The surface this nanobody covered was a mostly helical patch of a Sel1 repeat family protein from Acidithiobacillus, with charged side chains and short loops bordering a stretch of small, nonpolar residues. Structures and outcomes here were all computed, so every change in binding is a prediction rather than a measurement.

Target sequence: MSSNLITKYSDTEIRGLLYQARKGDATALATLERRARAGHVNAQRYLGVYWFRTKEPERAVACWCAAFPHGCRWSRYYYGKALYLGRGIAQNRFWALRQWRLLSGHPSSVGRLARHALYLYATEITD

Starting nanobody: QVQLQESGGGLVQPGGSLRLSCAASGTLSSIYFMGWYRQAPGKERELVASITKDGRADYAESVEGRFTISRDNVKNTLYLQMNSLKPEDTAMYYCRDLFTGSWGQGTQVTVSS

The two are predicted to dock like this:
Amino acid sequence: MSSNLITKYSDTEIRGLLYQARKGDATALATLERRARAGHVNAQRYLGVYWFRTKEPERAVACWCAAFPHGCRWSRYYYGKALYLGRGIAQNRFWALRQWRLLSGHPSSVGRLARHALYLYATEITD
Amino acid sequence: QVQLQESGGGLVQPGGSLRLSCAASGTLSSIYFMGWYRQAPGKERELVASITKDGRADYAESVEGRFTISRDNVKNTLYLQMNSLKPEDTAMYYCRDLFTGSWGQGTQVTVSS
């Protein structure tokens, strides 16, 4: 994996590929997939967003598992959501809350979203 | 790119056991989430078991308690231990790298008396 590849592609550009892939543009999907395989963390995140709403949501989980060890907080948030819902991975609400708790101390927008999710959902889990 | 080769299939009687192996080669540092699928005659491929790089496993309800997925990250090999086999487990079994979507060629498991 090379971090230099990440600096070539803005979030705006990768989100554009996601938008086009969702409209059925096979070239956009193939480009997004190539960049994710090359180690571009934002491509991994958004390719996960692509797969999550298909009949292969386990591929979304795979993408986010590739991304969050490299610092992608959004991918960790989405991984927590997949665990909470049991989509693409067996439901584990305790482990989902743990993912969001790991984010909750961060001052970013994803940290605030994780704190909000904890506020809404922690009372639903007895352990 | 990841290349996948399954082995260990065969003919076995009901109640028997088999251990499938899936050897991975190619770009191995990005194998984050692996799965075993199966396809019985006339049916769609279905996910049977999956495992993350750190070893968290999940199973289809039909095989839970009988099958165990594991991985050896040093050998880059995925395993499926299948115990208490039933005729309905008869299928072609495939391993898959869930990140890239790459499939192996499959190995046949046949459970019959």
């Amino acid at each position: 994996m090379s971090s230099n590849l990440i600096t070539k592609y803005s979030d705006t550009e990768i989100r554009g590929l996601l938008y086009q892939a969702r409209k059925g543009d096979a070239t956009a999907l193939a480009t997004l997939e190539r960049r994710a395989r090359a180690g571009h963390v934002n491509a991994q995140r958004y390719l996960g967003v692509y797969w999550f709403r298909t009949k292969e949501p386990e591929r979304a989980v795979a993408c986010w598992c590739a991304a969050f060890p490299h610092g992608c907080r959004w991918s960790r948030y989405y991984y927590g959501k997949a665990l909470y819902l049991g989509r693409g991975i067996a439901q584990n609400r305790f482990w989902a809350l743990r993912q969001w708790r790991l984010l909750s101390g961060h001052p970013s927008s994803v940290g605030r979203l994780a704190r909000h999710a904890l506020y809404l959902y922690a009372t639903e889990i007895t352990d | 790119q990841v290349q996948l080769q399954e082995s260990g299939g065969g003919l076995v009687q009901p109640g028997g056991s088999l251990r499938l192996s899936c050897a991975a080669s190619g770009t191995l540092s990005s194998i984050y989430f692996m799965g075993w699928y199966r396809q019985a005659p006339g049916k769609e491929r279905e996910l049977v078991a999956s495992i993350t790089k750190d070893g968290r496993a999940d199973y289809a309800e039909s095989v839970e308690g009988r099958f165990t997925i594991s991985r050896d990250n040093v050998k880059n090999t995925l395993y499926l231990q299948m115990n208490s086999l039933k005729p309905e487990d008869t299928a072609m079994y495939y391993c898959r790298d869930l990140f890239t979507g790459s499939w192996g060629q499959g190995t046949q498991v046949t459970v019959s008396s």

Numbering runs sequentially along each chain, not by an antibody scheme. The binder's CDR1 lay against target V61, A62, C65 and A66, its CDR2 reached A90 and W95, and its CDR3 met the region around R37, E56, E58 and R59. Each candidate carried one substitution in the binder and was compared with the parent, the best design up to that point.

The first candidate, T100N, changed a CDR3 threonine that rested against target R37 and hydrogen-bonded through its backbone to R59. It came out far behind in the prediction, with no reliable placement on the target. Asparagine keeps the backbone atoms, so threonine's branched side chain may have helped position them.

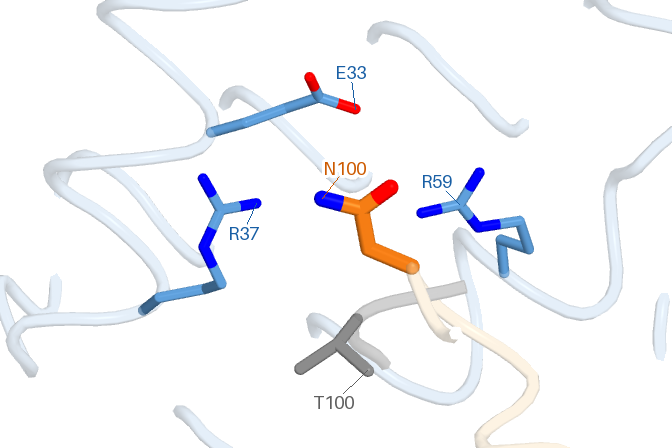
T100N overlaid on the parent's pose near target E33, R37 and R59, with the old side chain gray, the new one orange and target residues blue. Throughout, dashed lines are the polar contacts of just the one model drawn; the text counts only contacts that most of the models share.

Y32P replaced a CDR1 tyrosine lying against target C65 and A66. This candidate was expected to be a stronger binder and became the parent. Proline kept the same partners, and binder D58 gained contact with target I89. Its compact ring probably suited these small residues while restricting the loop's backbone.

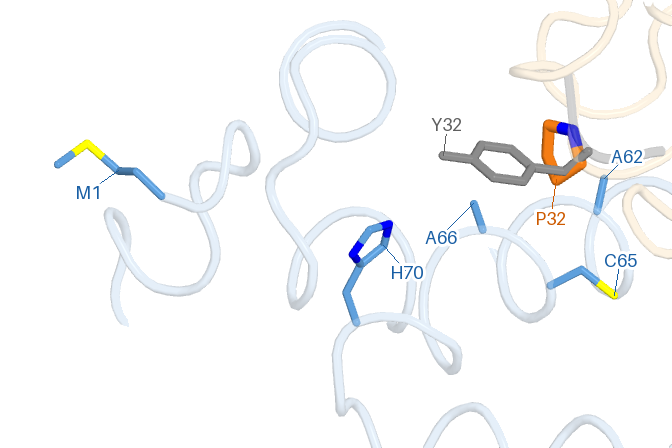
Y32P with target A62, C65, A66 and H70.

P32Q put glutamine in place of that proline on target C65 and A66. The candidate came out behind in the prediction. Glutamine touched A66 but lost C65, and a flexible, polar chain likely offered neither the fit nor the restraint of the ring.

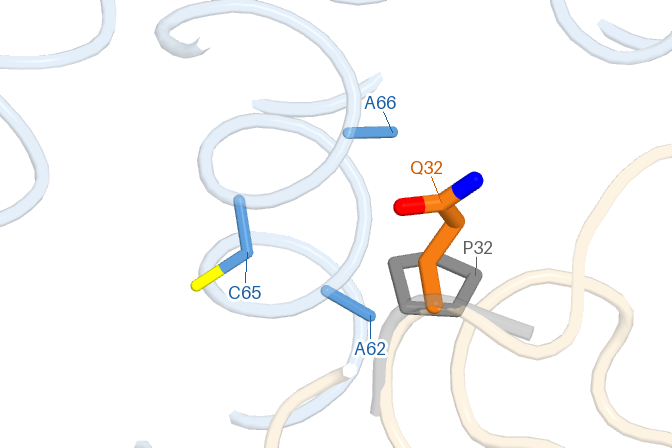
P32Q beside target A62, C65 and A66.

In CDR3, G101T added a side chain to a glycine that only grazed target R59. A much weaker binder was expected, and no dependable pose emerged. Glycine can adopt backbone angles that other residues resist, which may have mattered here.

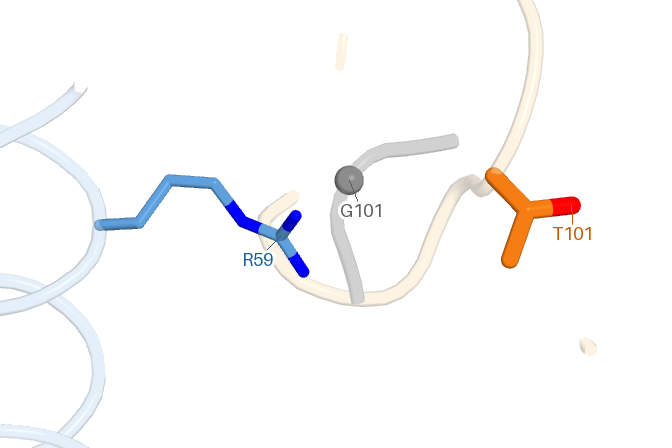
G101T placed on the parent's pose, with target R59.

R96F exchanged a CDR3 arginine that formed a salt bridge with target E56 while sitting near the similarly charged R59. The prediction put it far behind, without a convincing complex. Removing the charge would ease any repulsion from R59, but the attraction to E56 was apparently worth more.

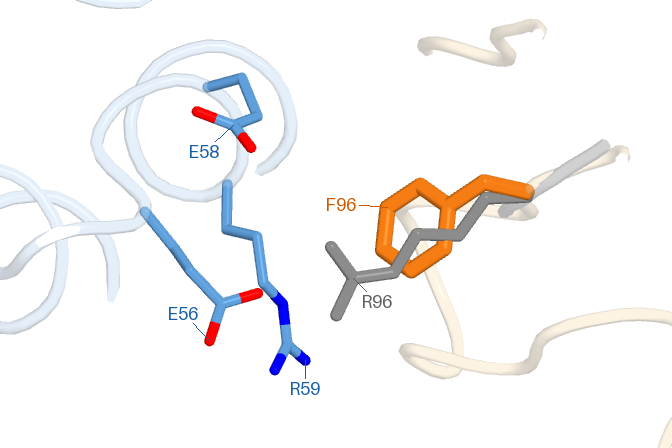
R96F on the parent's pose, with target E56, E58 and R59.

L98A shortened a CDR3 leucine that leaned on target E58 and made a backbone hydrogen bond to R59. It came out ahead in the prediction and was carried forward with P32. Alanine still touched E58, though its bond to R59 was gone. Binder R96 gained a salt bridge to E58, D58 a hydrogen bond to target N92, and framework L47 a contact with I89. In exchange, binder Y37 lost its hydrogen bond to E58, D58 left A90, and F99 left Q44. The smaller side chain seems to have let the interface resettle, with the glutamate finding a charged partner.

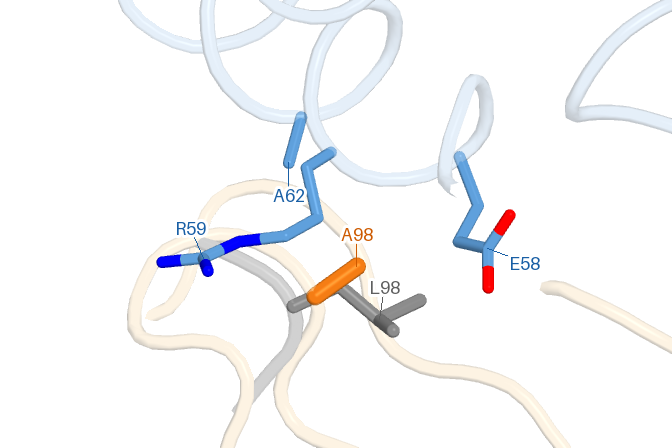
L98A with target E58, R59 and A62.

Back in CDR1, F33L altered a phenylalanine that by then touched target V61, A62 and I89. The candidate was expected to bind more strongly, and L33 joined P32 and A98 in the parent. Leucine kept V61 and A62 but gave up I89, while binder R96 stopped pressing against target R59. A smaller hydrophobic group may have fitted this helix face more comfortably.

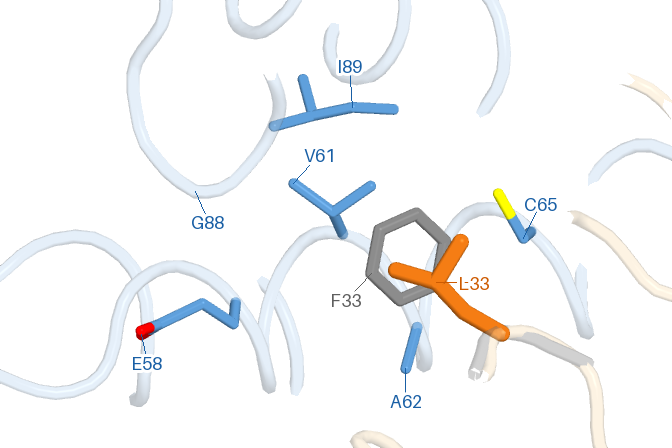
F33L among target E58, V61, A62, C65, G88 and I89.

L33P swapped that leucine on target V61 and A62 for proline. It fell far behind in the prediction and could not be placed with confidence. Proline has less reach and no backbone NH, so it may have both weakened the packing and distorted the strand leaving CDR1.

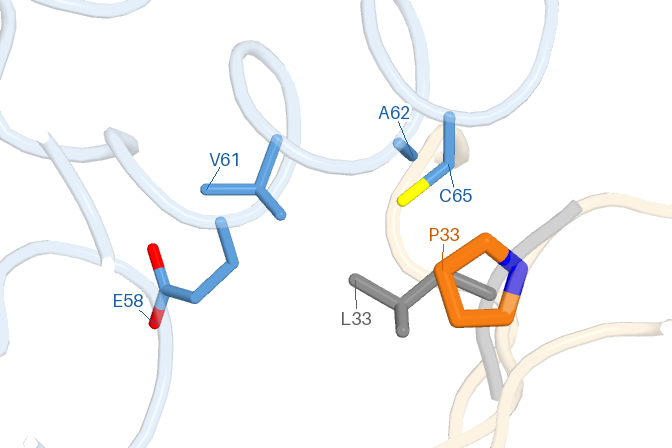
L33P superimposed on the parent's pose, with target E58, V61, A62 and C65.

A98Y introduced a large aromatic group where alanine touched target E58. This was expected to be a much weaker binder. Tyrosine still contacted E58, and binder Y37 regained its hydrogen bond there, but the R96 to E58, D58 to N92 and L47 to I89 interactions all vanished. These were the very gains of L98A, suggesting that bulk at this position obstructed the more favorable arrangement.

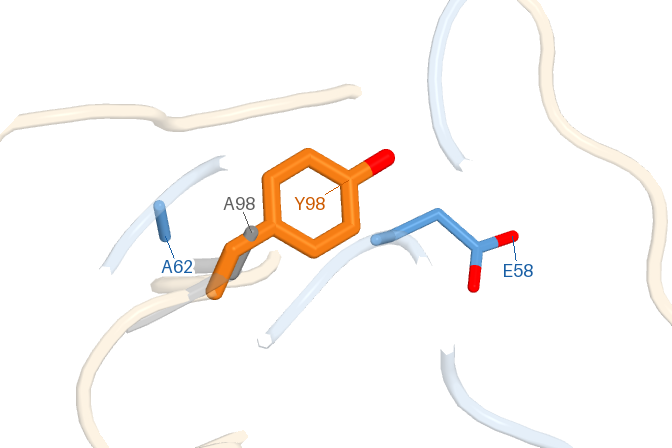
A98Y next to target E58 and A62.

With L33S, the leucine against target V61 and A62 became a small polar residue. The candidate came out far behind in the prediction. The nanobody took a different pose, in which serine merely brushed A66. Shrinking this position evidently had a limit, probably because enough hydrophobic surface was needed to cover the helix.

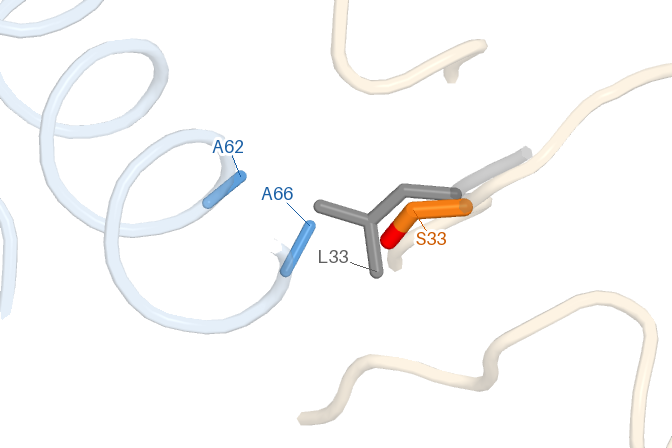
L33S with target A62 and A66, the parent laid onto the candidate's pose.

S50K lengthened a CDR2 serine that made only glancing contact with target I89. Much weaker binding was expected, and the model found no trustworthy pose. A long, charged lysine may have been hard to accommodate beside that hydrophobic side chain.

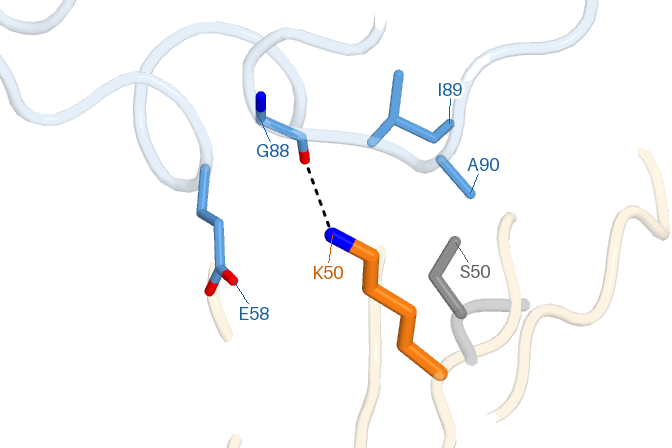
S50K with target E58, G88, I89 and A90.

G101Y placed tyrosine at the glycine skimming target R59. It ended far behind in the prediction, its position on the target unresolved. Threonine and tyrosine differ greatly in shape, so their shared result pointed to a need for glycine's flexibility or lack of bulk.

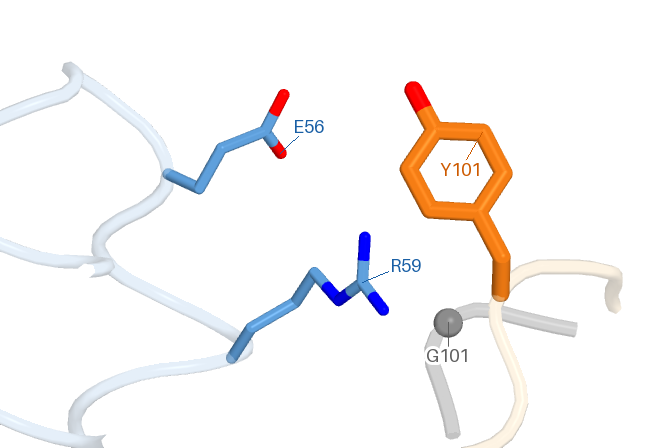
G101Y near target E56 and R59.

R96P removed the arginine that now formed salt bridges with target E56 and E58, close to R59. The expectation was a far weaker binder, and no reliable complex was obtained. Like phenylalanine, proline could not pair with the glutamates, and it may also have strained the base of CDR3.

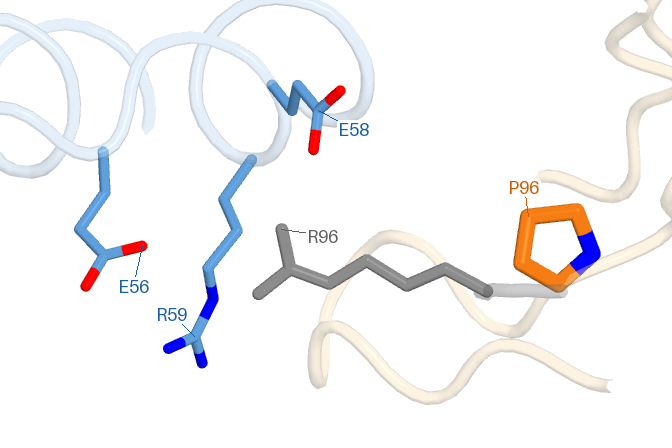
R96P with target E56, E58 and R59.

S50A took just the hydroxyl from the serine at the edge of target I89. The candidate came out far behind in the prediction. Alanine made no persistent contact with the target, but losing so faint a touch hardly explains the result. Since lysine also fared badly, the serine may have supported the nanobody's own structure.

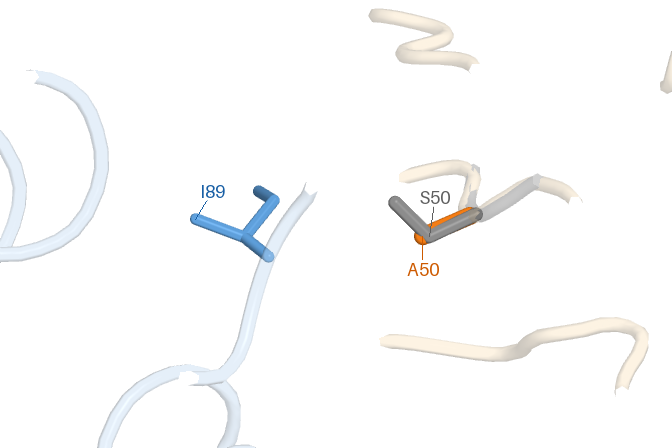
S50A beside target I89.

P32F installed an aromatic ring where proline met target C65 and A66. It was expected to be a much weaker binder and yielded no credible pose. The similar tyrosine had been accommodated in the starting design, so bulk alone was an incomplete explanation. The revised interface may have depended more on proline's restraint.

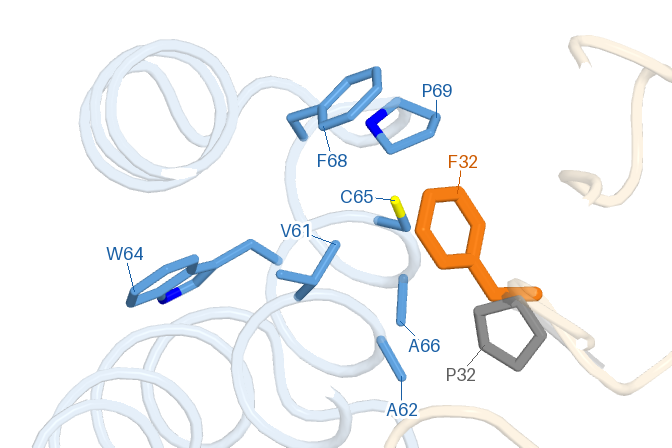
P32F on the parent's pose, with target V61, A62, C65, A66, F68 and P69.

T100V substituted a methyl for the hydroxyl of the threonine whose backbone bonded to target R59. The prediction left it far behind, with no secure placement. Valine has nearly the same branched shape, which suggested that the hydroxyl also mattered, perhaps within the loop itself.

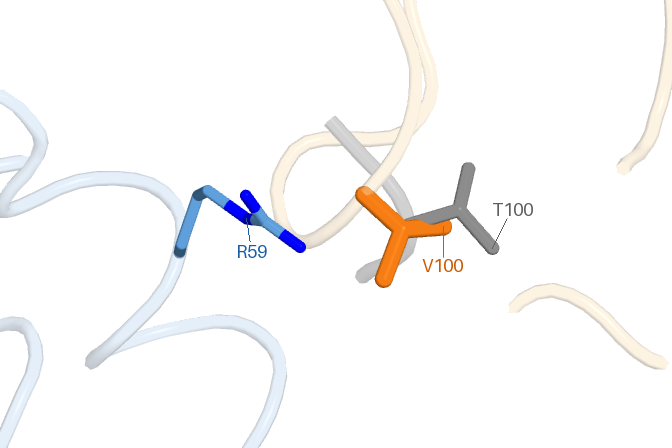
T100V overlaid on the parent's pose, with target R59.

T100D brought a negative charge to the same threonine position, with its backbone bond to target R59. This candidate was expected to bind far more weakly and lacked a dependable pose. A nearby arginine did not guarantee a useful salt bridge. The asparagine, valine and aspartate results together implied a need for both threonine's shape and its hydroxyl.

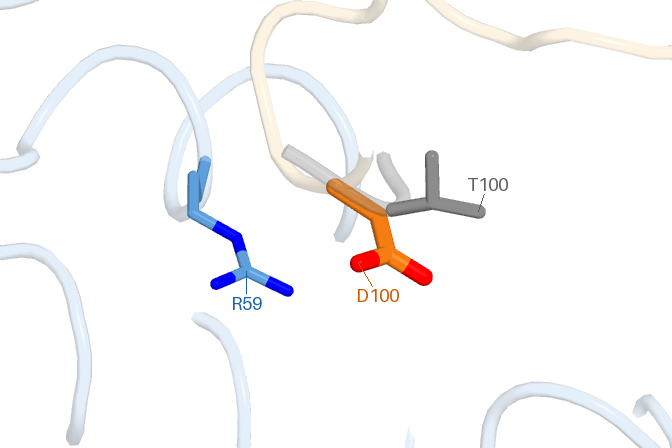
T100D set on the parent's pose beside target R59.

F99M changed the CDR3 phenylalanine nestled among target A36, R37, A62 and C63, its backbone hydrogen-bonded to R59. It came out far behind in the prediction, and its docking was uncertain. Methionine is also hydrophobic, but a flexible chain probably could not fill the space between these helices as a flat, rigid ring did.

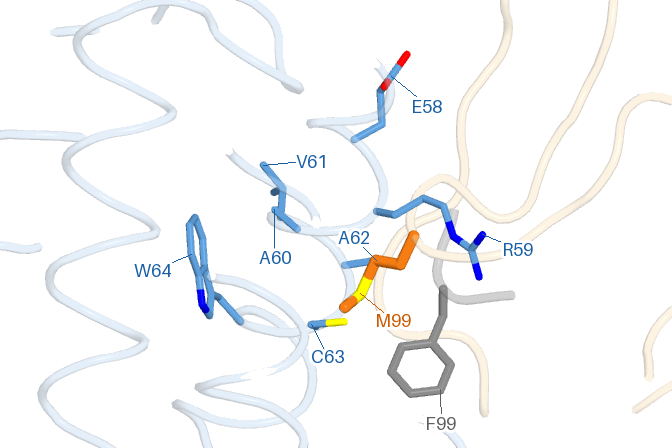
F99M on the parent's pose, with target residues E58 through W64.

P32V tried a small, branched hydrophobe in place of the proline on target C65 and A66. A much weaker binder was expected, again with no convincing pose. Valine is close to proline in size, which strengthened the inference that the ring's hold on the backbone was what counted.

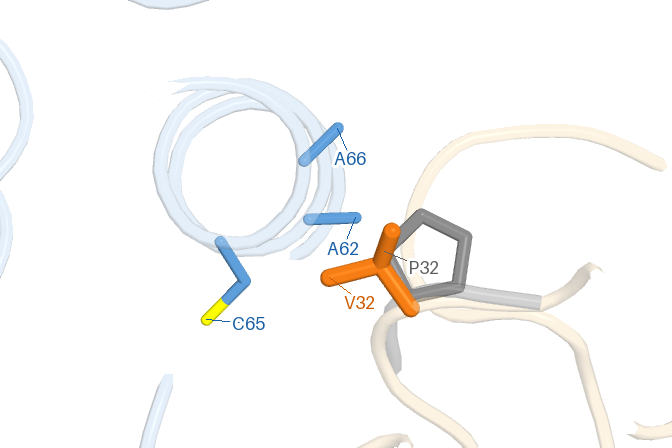
P32V laid onto the parent's pose, with target A62, C65 and A66.

The best design overall combined Y32P, F33L and L98A. It came out far ahead of the starting nanobody in the prediction, with a confidently modelled interface.

Final nanobody: QVQLQESGGGLVQPGGSLRLSCAASGTLSSIPLMGWYRQAPGKERELVASITKDGRADYAESVEGRFTISRDNVKNTLYLQMNSLKPEDTAMYYCRDAFTGSWGQGTQVTVSS

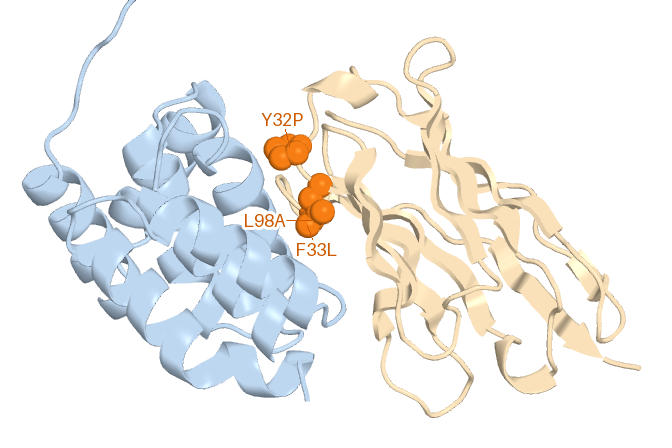
The whole final complex, with the target pale blue, the binder pale orange and the side chains that differ from the start as orange spheres.

For this target, the predictions favored close nonpolar packing along the helix from V61 to A66: a proline at binder position 32 against C65 and A66, a medium-sized hydrophobe such as leucine at 33 against V61 and A62, and the aromatic F99 among A36, R37, A62 and C63. The acidic target residues E56 and E58 were best met by binder R96, with a small residue at 98 apparently leaving room for that pairing. Target R59 was held by the backbone of F99 and T100. Binder Y37 on E58, L47 on I89 and A90, R56 on W95 and D58 on N92 completed the interface, although none of those positions was varied.

The predictions argued against bulk at binder position 98, losing the positive charge at 96, serine or proline at 33, and giving up the rings at 32 and 99. They also favored keeping S50, T100 and G101, whose side chains offered the target little but whose tested replacements were all expected to weaken binding greatly.